A helical minibinder and its contacts with a Caldivirga DUF104 protein

A tryptophan near the end of the chain presented a broad aromatic face on the last helix of the target, a DUF104 domain-containing protein from Caldivirga. From there the site ran along a helical surface of leucines and acidic residues, across neighbouring strands and into a long loop. A series of 85-residue minibinders was ranked against it. Nothing was measured in the laboratory, and all structures and effects on binding were computed.

Target sequence: MLVVSVSYDKLRRVASSHPAYRLIEEGDRVEVLFYPPTEDSASSTSDFERDYSETVVRIIGVRRGDVVEFTEAFVERGNERRRLSLDELELWVNEIEWLA

Starting binder sequence: MSEEEKKKKAIELFEKAQELFKKEGSVKEILSLIKEAAKYVSDEKAKKHAQKQVEMMEGMDPKSEIADWMIYVTIRPNLNYLYNN

This is the structural model for those sequences.
């Protein structure tokens, strides 16, 4: 997990410009919430047949100066939670860096 | 190959990938289609992003929800870009 980090400024920029992302800060503790794409943006009919409406990716880290170091991450669906693998976290971080 | 022919080919391949994704088809075949489509993407930033995403996902568990979401967000933005440019 120590190698998985992102610029704090990039993270804020993505959270402010992409409604699928939410940034929650409490002291140095940082949570990033990612709401997978659904047609929840006001359409009840969708060409996206997978149901992600109750799904959130929660990524937890600690801000250290100009970077956020991610320590753990989960896929949460209703009452169930699954820990992300390192590969999954790295894929998600790569997407965040591309979005920034 | 002309730029118009490349664009048409990229659209064809991304549309095939999207169709398979909607039908919950083979992740391996979907990634193969995206990889091939990326060869015909003229925008270097978009090409590199698609290639990087496929490379990372080819090494992952195909049942991963994260890979599933990244397939979607790789296909749809590229089609939207190609349709409008």
């Amino acid at each position: 997990m120590l190698v998985v980090s992102v610029s704090y400024d990039k993270l804020r920029r993505v959270a402010s410009s992409h409604p699928a992302y939410r940034l929650i800060e409490e002291g140095d503790r940082v949570e990033v919430l990612f709401y997978p794409p659904t047609e929840d943006s006001a359409s009840s009919t969708s060409d996206f047949e997978r149901d992600y409406s109750e799904t959130v990716v929660r990524i937890i880290g600690v801000r250290r100066g100009d970077v956020v170091e991610f320590t753990e991450a989960f896929v949460e669906r209703g009452n169930e939670r699954r820990r992300l693998s390192l590969d999954e976290l790295e894929l998600w971080v790569n997407e965040i860096e591309w979005l920034a | 190959m002309s730029e118009e022919e490349k664009k048409k080919k990229a659209i064809e391949l991304f549309e095939k990938a999207q169709e398979l994704f909607k039908k919950e088809g083979s992740v391996k075949e979907i990634l193969s289609l995206i990889k091939e489509a990326a060869k015909y993407v003229s925008d270097e930033k978009a090409k590199k992003h698609a290639q990087k995403q496929v490379e990372m996902m080819e090494g992952m568990d195909p049942k991963s929800e994260i890979a599933d979401w990244m397939i979607y967000v790789t296909i749809r933005p590229n089609l939207n870009y190609l349709y409008n440019n």

At the start, Phe21 and Lys22 in the binder's first helix met the target's loop around Phe48. The binder's third helix lay along the target's last helix, from Glu90 to Trp98, and its fourth reached across helix, strands and loop. All edits were to the binder. Each design was made from, and compared with, the best one up to that point, called the baseline.

The first design carried Gln53His in the third helix. The bottom line on this edit was poorer predicted binding. The glutamine had hydrogen-bonded to the target's Asn94 and Glu95, and a rigid ring may have suited that geometry less well than a flexible amide. The variant could not be placed reliably on the target, so its contacts were unknown, and the glutamine stayed.

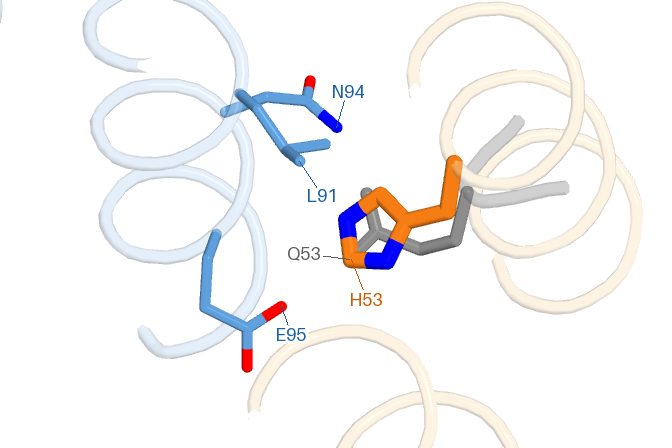
Gln53His beside target Leu91, Asn94 and Glu95, with the old side chain in gray, the new one in orange and target residues in blue. Only one of the repeated predictions is pictured each time, with dashes for its possible hydrogen bonds; the discussion ignores those that don't recur across predictions.

With Met60Val, Glu65Met and Arg76Lys applied, binding was predicted to be reduced. Met60, in a binder loop, had rested against the target's Asp87, Glu88 and Leu91. In the fourth helix, Glu65 had formed a salt bridge with target Arg82, while Arg76 had no consistent partner. No dependable complex emerged. Lost reach at position 60 or lost charge at 65 could have been responsible, and none of the edits was kept.

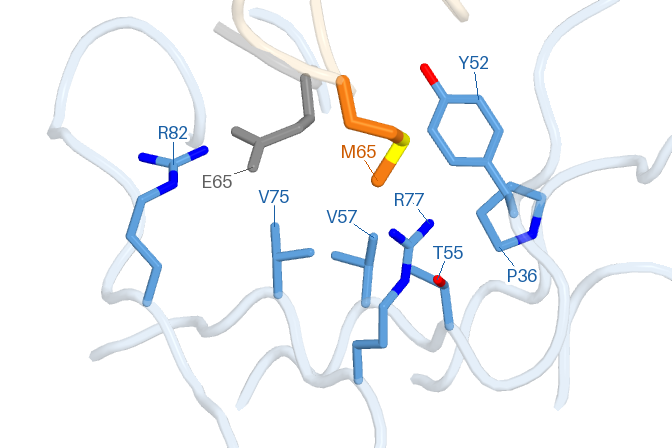
Glu65Met among target residues including Val75, Arg77 and Arg82.

The binder with Ile66Met was expected to bind less avidly than the baseline. The isoleucine, early in the fourth helix, had nestled against the target's Leu84 and Glu88. Methionine is also nonpolar, but unbranched and more flexible, which suggested that shape mattered here. Its placement was uncertain, and the edit was dropped.

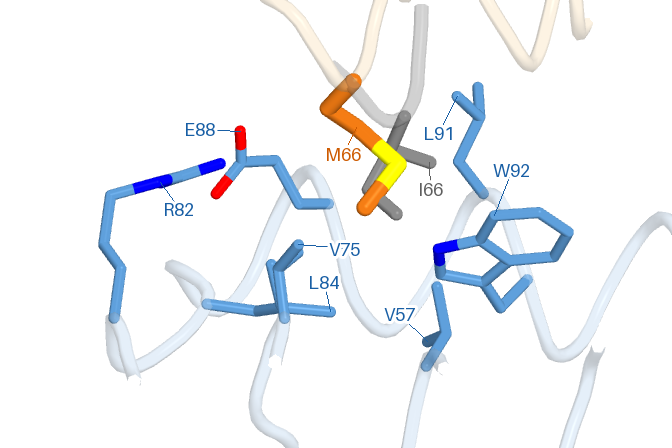
Ile66Met amid target Val57, Val75, Leu84, Glu88 and Trp92.

For Lys45Phe, Met60His and Ser64Lys together, the computed verdict was poorer binding. The binder's Lys45 had lain against target Trp98, its Met60 had covered target Leu91, and its Ser64 had hydrogen-bonded to target Glu88. The edits thus altered contacts at both ends of the target helix. Without a trustworthy structure of the variant, the cause remained open, and the baseline stood.

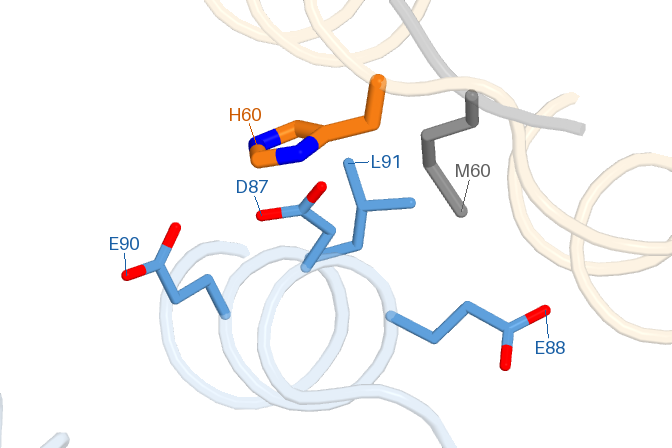
Met60His beside target Asp87, Glu88, Glu90 and Leu91.

With Met70Gly in the fourth helix, modelled binding was reduced. The methionine had fitted against the target's Leu91, Trp92 and Glu95. Glycine has no side chain to fill that space and also tends to loosen helices, so either effect could have contributed. The variant had no well-defined position on the target and was set aside.

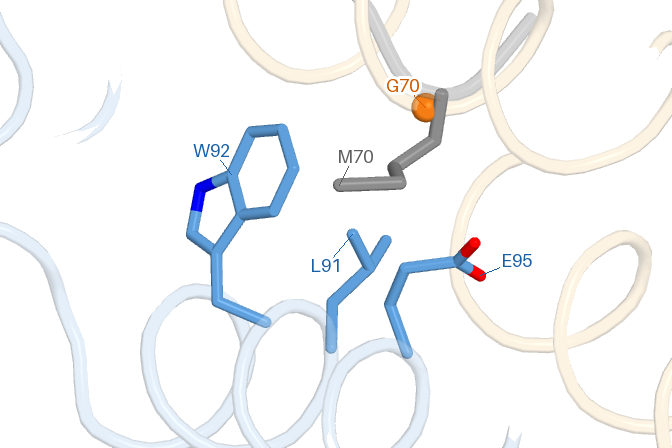
Met70Gly opposite target Leu91, Trp92 and Glu95.

The binder carrying Ile66Ala was predicted to hold the target less tightly than the baseline. Alanine suits a helix, but its methyl group probably fell short of the target's Leu84 and Glu88, which the isoleucine had reached. No reliable structure was available to confirm this, and isoleucine remained.

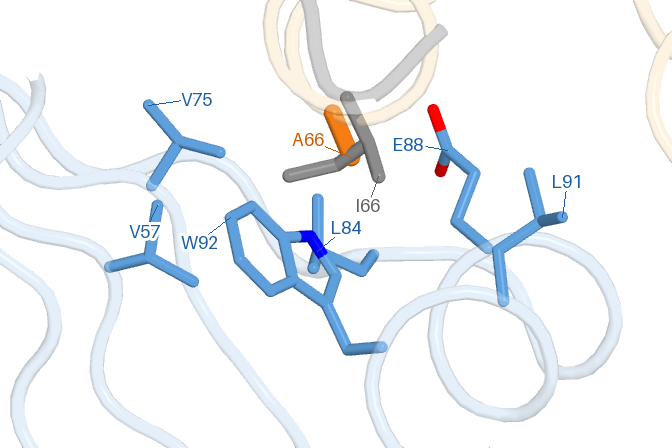
Ile66Ala with target Val57, Val75, Leu84, Glu88 and Trp92.

The bottom line on Met56Glu was poorer predicted binding. From the third helix, the methionine had leaned on the target's Glu90, Leu91 and Asn94. The new arrangement was unresolved, but a carboxylate would plausibly cover the leucine poorly and be repelled by its acidic neighbours. The edit was not retained.

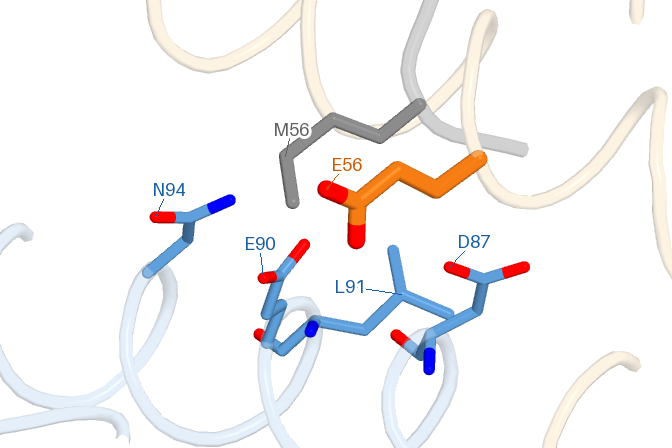
Met56Glu facing target Asp87, Glu90, Leu91 and Asn94.

With Asp68Gln, Met70Phe and Tyr72Phe applied to the fourth helix, computed binding weakened. The binder's Asp68 had formed a salt bridge with target Arg50 and a hydrogen bond with target Tyr52. Its Met70 had met the target helix, and its Tyr72 the target's Pro37 and Phe48. The missing charge or the bulkier ring at position 70 may have hurt, but the complex was too uncertain to tell. The starting design remained the baseline.

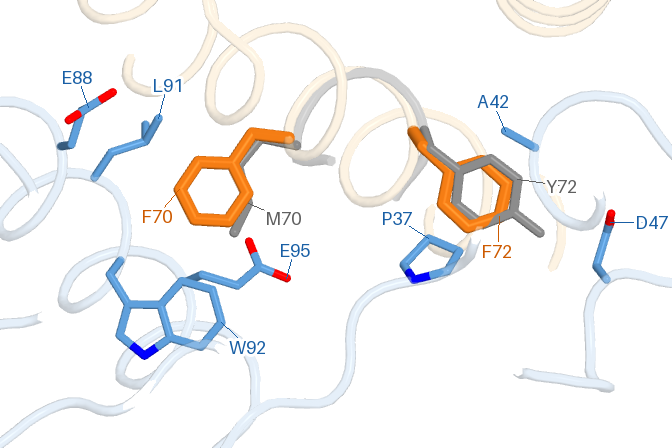
Met70Phe and Tyr72Phe with target residues including Pro37, Leu91, Trp92 and Glu95.

The binder with Gln18Lys, Lys45Pro and Pro77Arg was expected to bind far more avidly than the baseline. Binder positions 18 and 77 had lacked steady partners, but now Lys18 lay against target Phe48 and Arg77 formed a salt bridge with target Glu95. Pro45 preserved the contact with target Trp98, and the binder's His49 and Lys52 came against target Asn94. Proline is generally tolerated at the start of a helix and disruptive within one, so removing it from position 77 may also have steadied the fourth helix. No edit could be credited alone, and all three entered the new baseline.

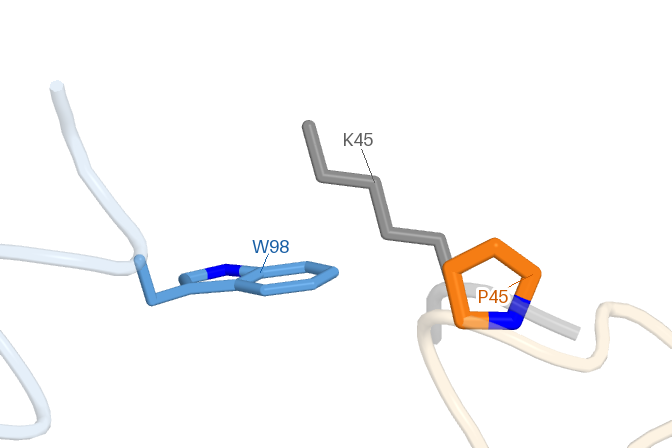
Lys45Pro next to target Trp98.

For Tyr72Phe alone, the verdict was that predicted binding was essentially unaffected. The tyrosine had touched the target's Phe48 and Glu49 and hydrogen-bonded to the latter, whereas phenylalanine made no lasting contact. Those interactions apparently contributed little on balance. The baseline kept its tyrosine.

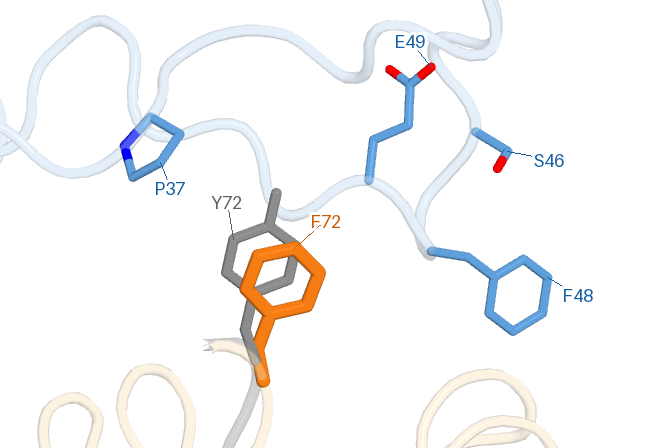
Tyr72Phe near target Pro37, Ser46, Phe48 and Glu49.

With Lys18Met, Glu24Gln and Glu65Asp applied, predicted binding was greatly reduced. Binder position 18 lost its contact with target Phe48. Glu65 had bridged to the target's own Arg77 as well as its Arg82, but the shorter aspartate reached only Arg82. A new hydrogen bond from binder Gln24 to the backbone of target Asp47 seemingly did not make up for these losses, and the edits were discarded.

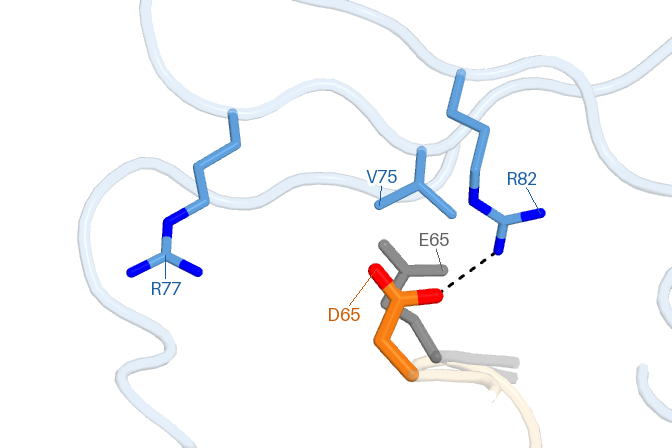
Glu65Asp beside target Val75, Arg77 and Arg82.

The binder with Met60Trp was expected to bind far less avidly than the baseline. The slender methionine had lain across the target's Asp87, Glu88 and Leu91, where a large, rigid indole was probably hard to accommodate. The variant found no convincing position on the target, and methionine stayed.

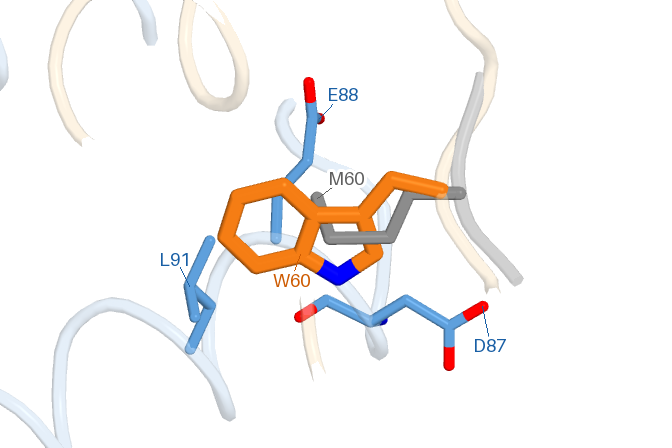
Met60Trp, laid onto the earlier design's pose, beside target Asp87, Glu88 and Leu91.

The bottom line on Trp69Leu was improved predicted binding. In the fourth helix, the tryptophan had contacted the target's Phe34, Pro36 and Tyr52. Leucine kept these partners and added target Trp92, which the binder's Ile66 now also reached. The smaller side chain may have let the helix settle more snugly into this nonpolar patch, outweighing losses such as the backbone hydrogen bond from binder Phe21 to target Arg50. This design became the baseline.

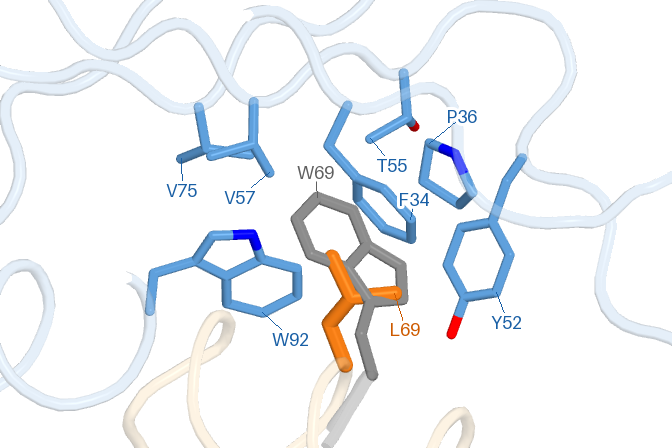
Trp69Leu among target residues including Phe34, Pro36, Tyr52 and Trp92.

With Glu19His, Gln53His and Asn80Met applied, modelled binding was reduced. His19 removed a negative charge from beside target Asp47. His53 lay against the target's Leu91 and Glu95, but exchanged a hydrogen bond to Glu95 for one to Asn94. Met80 gave up the asparagine's hydrogen bonds to target Ser44. Either of the last two edits could explain the decline, and Gln53His had already fared worse alone. None was kept.

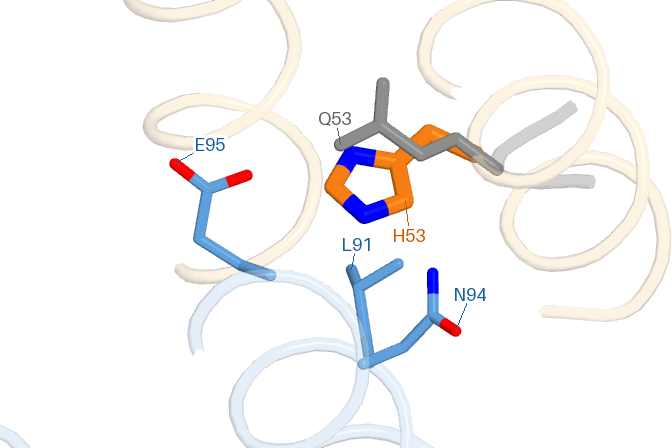
Gln53His against target Leu91, Asn94 and Glu95.

The binder with Gly59Arg, Met70Phe and Arg76Tyr was predicted to bind much less tightly than the baseline. Binder position 59 still only grazed target Asp87, and Phe70 met the same target residues as methionine had. Tyr76 lay against the target's Pro37, Ala42 and Phe48 but lacked the arginine's salt bridges to target Asp40 and Glu49. The bridge from binder Glu65 to target Arg82 also disappeared. Lost charge pairing was a plausible cause, and the baseline was unchanged.

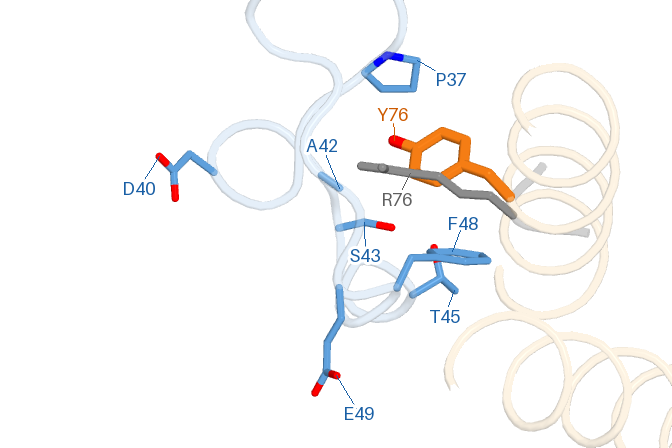
Arg76Tyr with target residues including Pro37, Asp40, Ala42, Phe48 and Glu49.

For Ala46Leu, Asp68Glu and Tyr72Met, the computed verdict was improved binding. In the third helix, Leu46 pressed against target Trp98, which alanine had scarcely reached. Glu68 kept the salt bridge to target Arg50 and added a hydrogen bond to target Tyr52. Met72 gave up the tyrosine's hydrogen bonds to the target backbone and lay among the target's Pro37, Phe48 and Tyr52. Longer reach and a more adaptable nonpolar fit may both have helped. The edits were carried forward together.

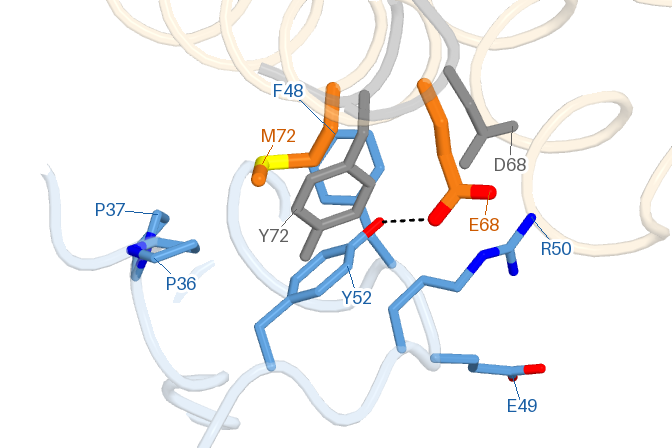
Tyr72Met and Asp68Glu near target Pro37, Phe48, Arg50 and Tyr52.

With Ile66His, Arg76Thr and Arg77Asn applied, predicted binding fell sharply. His66 hydrogen-bonded to the target's Glu88 and Trp92 but lost the isoleucine's contacts with target Val57 and Val75. Thr76 only brushed the target loop, giving up a salt bridge to its Glu39, and Asn77 replaced the salt bridge to target Glu95 with a hydrogen bond. The new polar contacts appeared to be poor compensation for lost packing and charge, and the design was set aside.

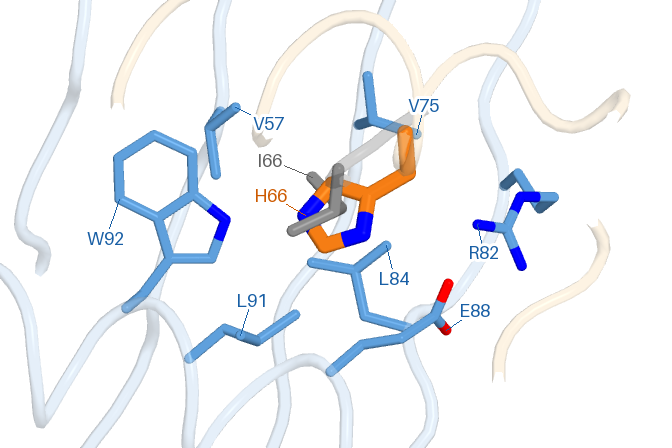
Ile66His amid target Val57, Val75, Leu84, Glu88 and Trp92.

The binder with Val73Tyr was expected to bind less avidly than the baseline. The valine, in the fourth helix, had only skimmed the target's Phe34 and Glu95, while tyrosine made fuller contact with Phe34. Elsewhere, binder Lys18 gained a salt bridge to target Asp47, binder Lys22 lost one to target Glu49, and binder His49 parted from target Asn94. These mixed changes did not clearly explain the result. Valine was retained.

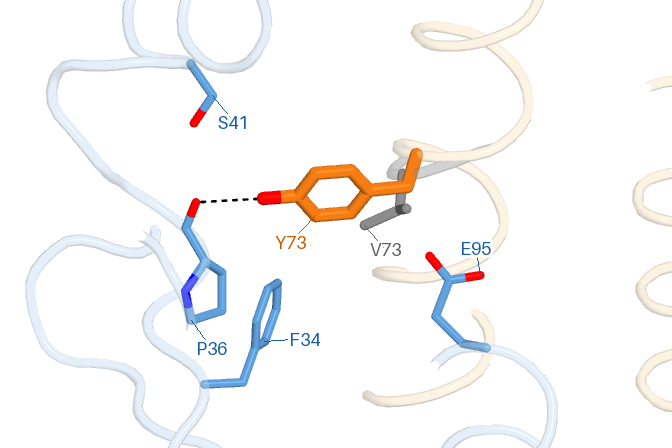
Val73Tyr beside target Phe34, Pro36, Ser41 and Glu95.

The best design overall combined Gln18Lys, Lys45Pro, Ala46Leu, Asp68Glu, Trp69Leu, Tyr72Met and Pro77Arg. Its predicted binding was far better than that of the start, and its interface was modelled with confidence.

Final binder sequence: MSEEEKKKKAIELFEKAKELFKKEGSVKEILSLIKEAAKYVSDEPLKKHAQKQVEMMEGMDPKSEIAELMIMVTIRRNLNYLYNN

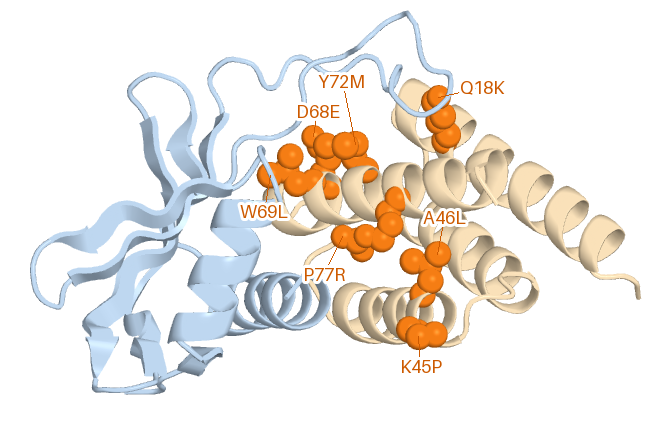
The whole final complex, with the target in pale blue, the binder in pale orange and side chains that differ from the start as orange spheres.

Against this target, the predictions favored a centre of medium-sized nonpolar side chains. The binder's Ile66 fitted among target Val57, Val75, Leu84 and Trp92, and its Leu69 among target Pro36, Tyr52 and Trp92. Binder methionines at 56, 57, 60 and 70 surrounded target Leu91. At one edge, binder Pro45, Leu46 and His49 met target Trp98, and at the other, binder Lys18, Phe21, Lys22 and Met72 gathered around target Phe48.

Around that centre, the predictions favored long, complementary polar side chains. Binder glutamates at 65 and 68 paired with target Arg82 and Arg50, binder arginines at 76 and 77 paired with target Glu39 and Glu95, and binder Gln53 hydrogen-bonded to the same Glu95. Single edits argued against histidine at binder position 53, glutamate at 56, tryptophan at 60 or 69, alanine or methionine at 66, glycine at 70 and tyrosine at 73. Designs that shortened or neutralized the charged side chains at 65, 76 or 77 were also predicted to bind less well, although that evidence came only from combined edits.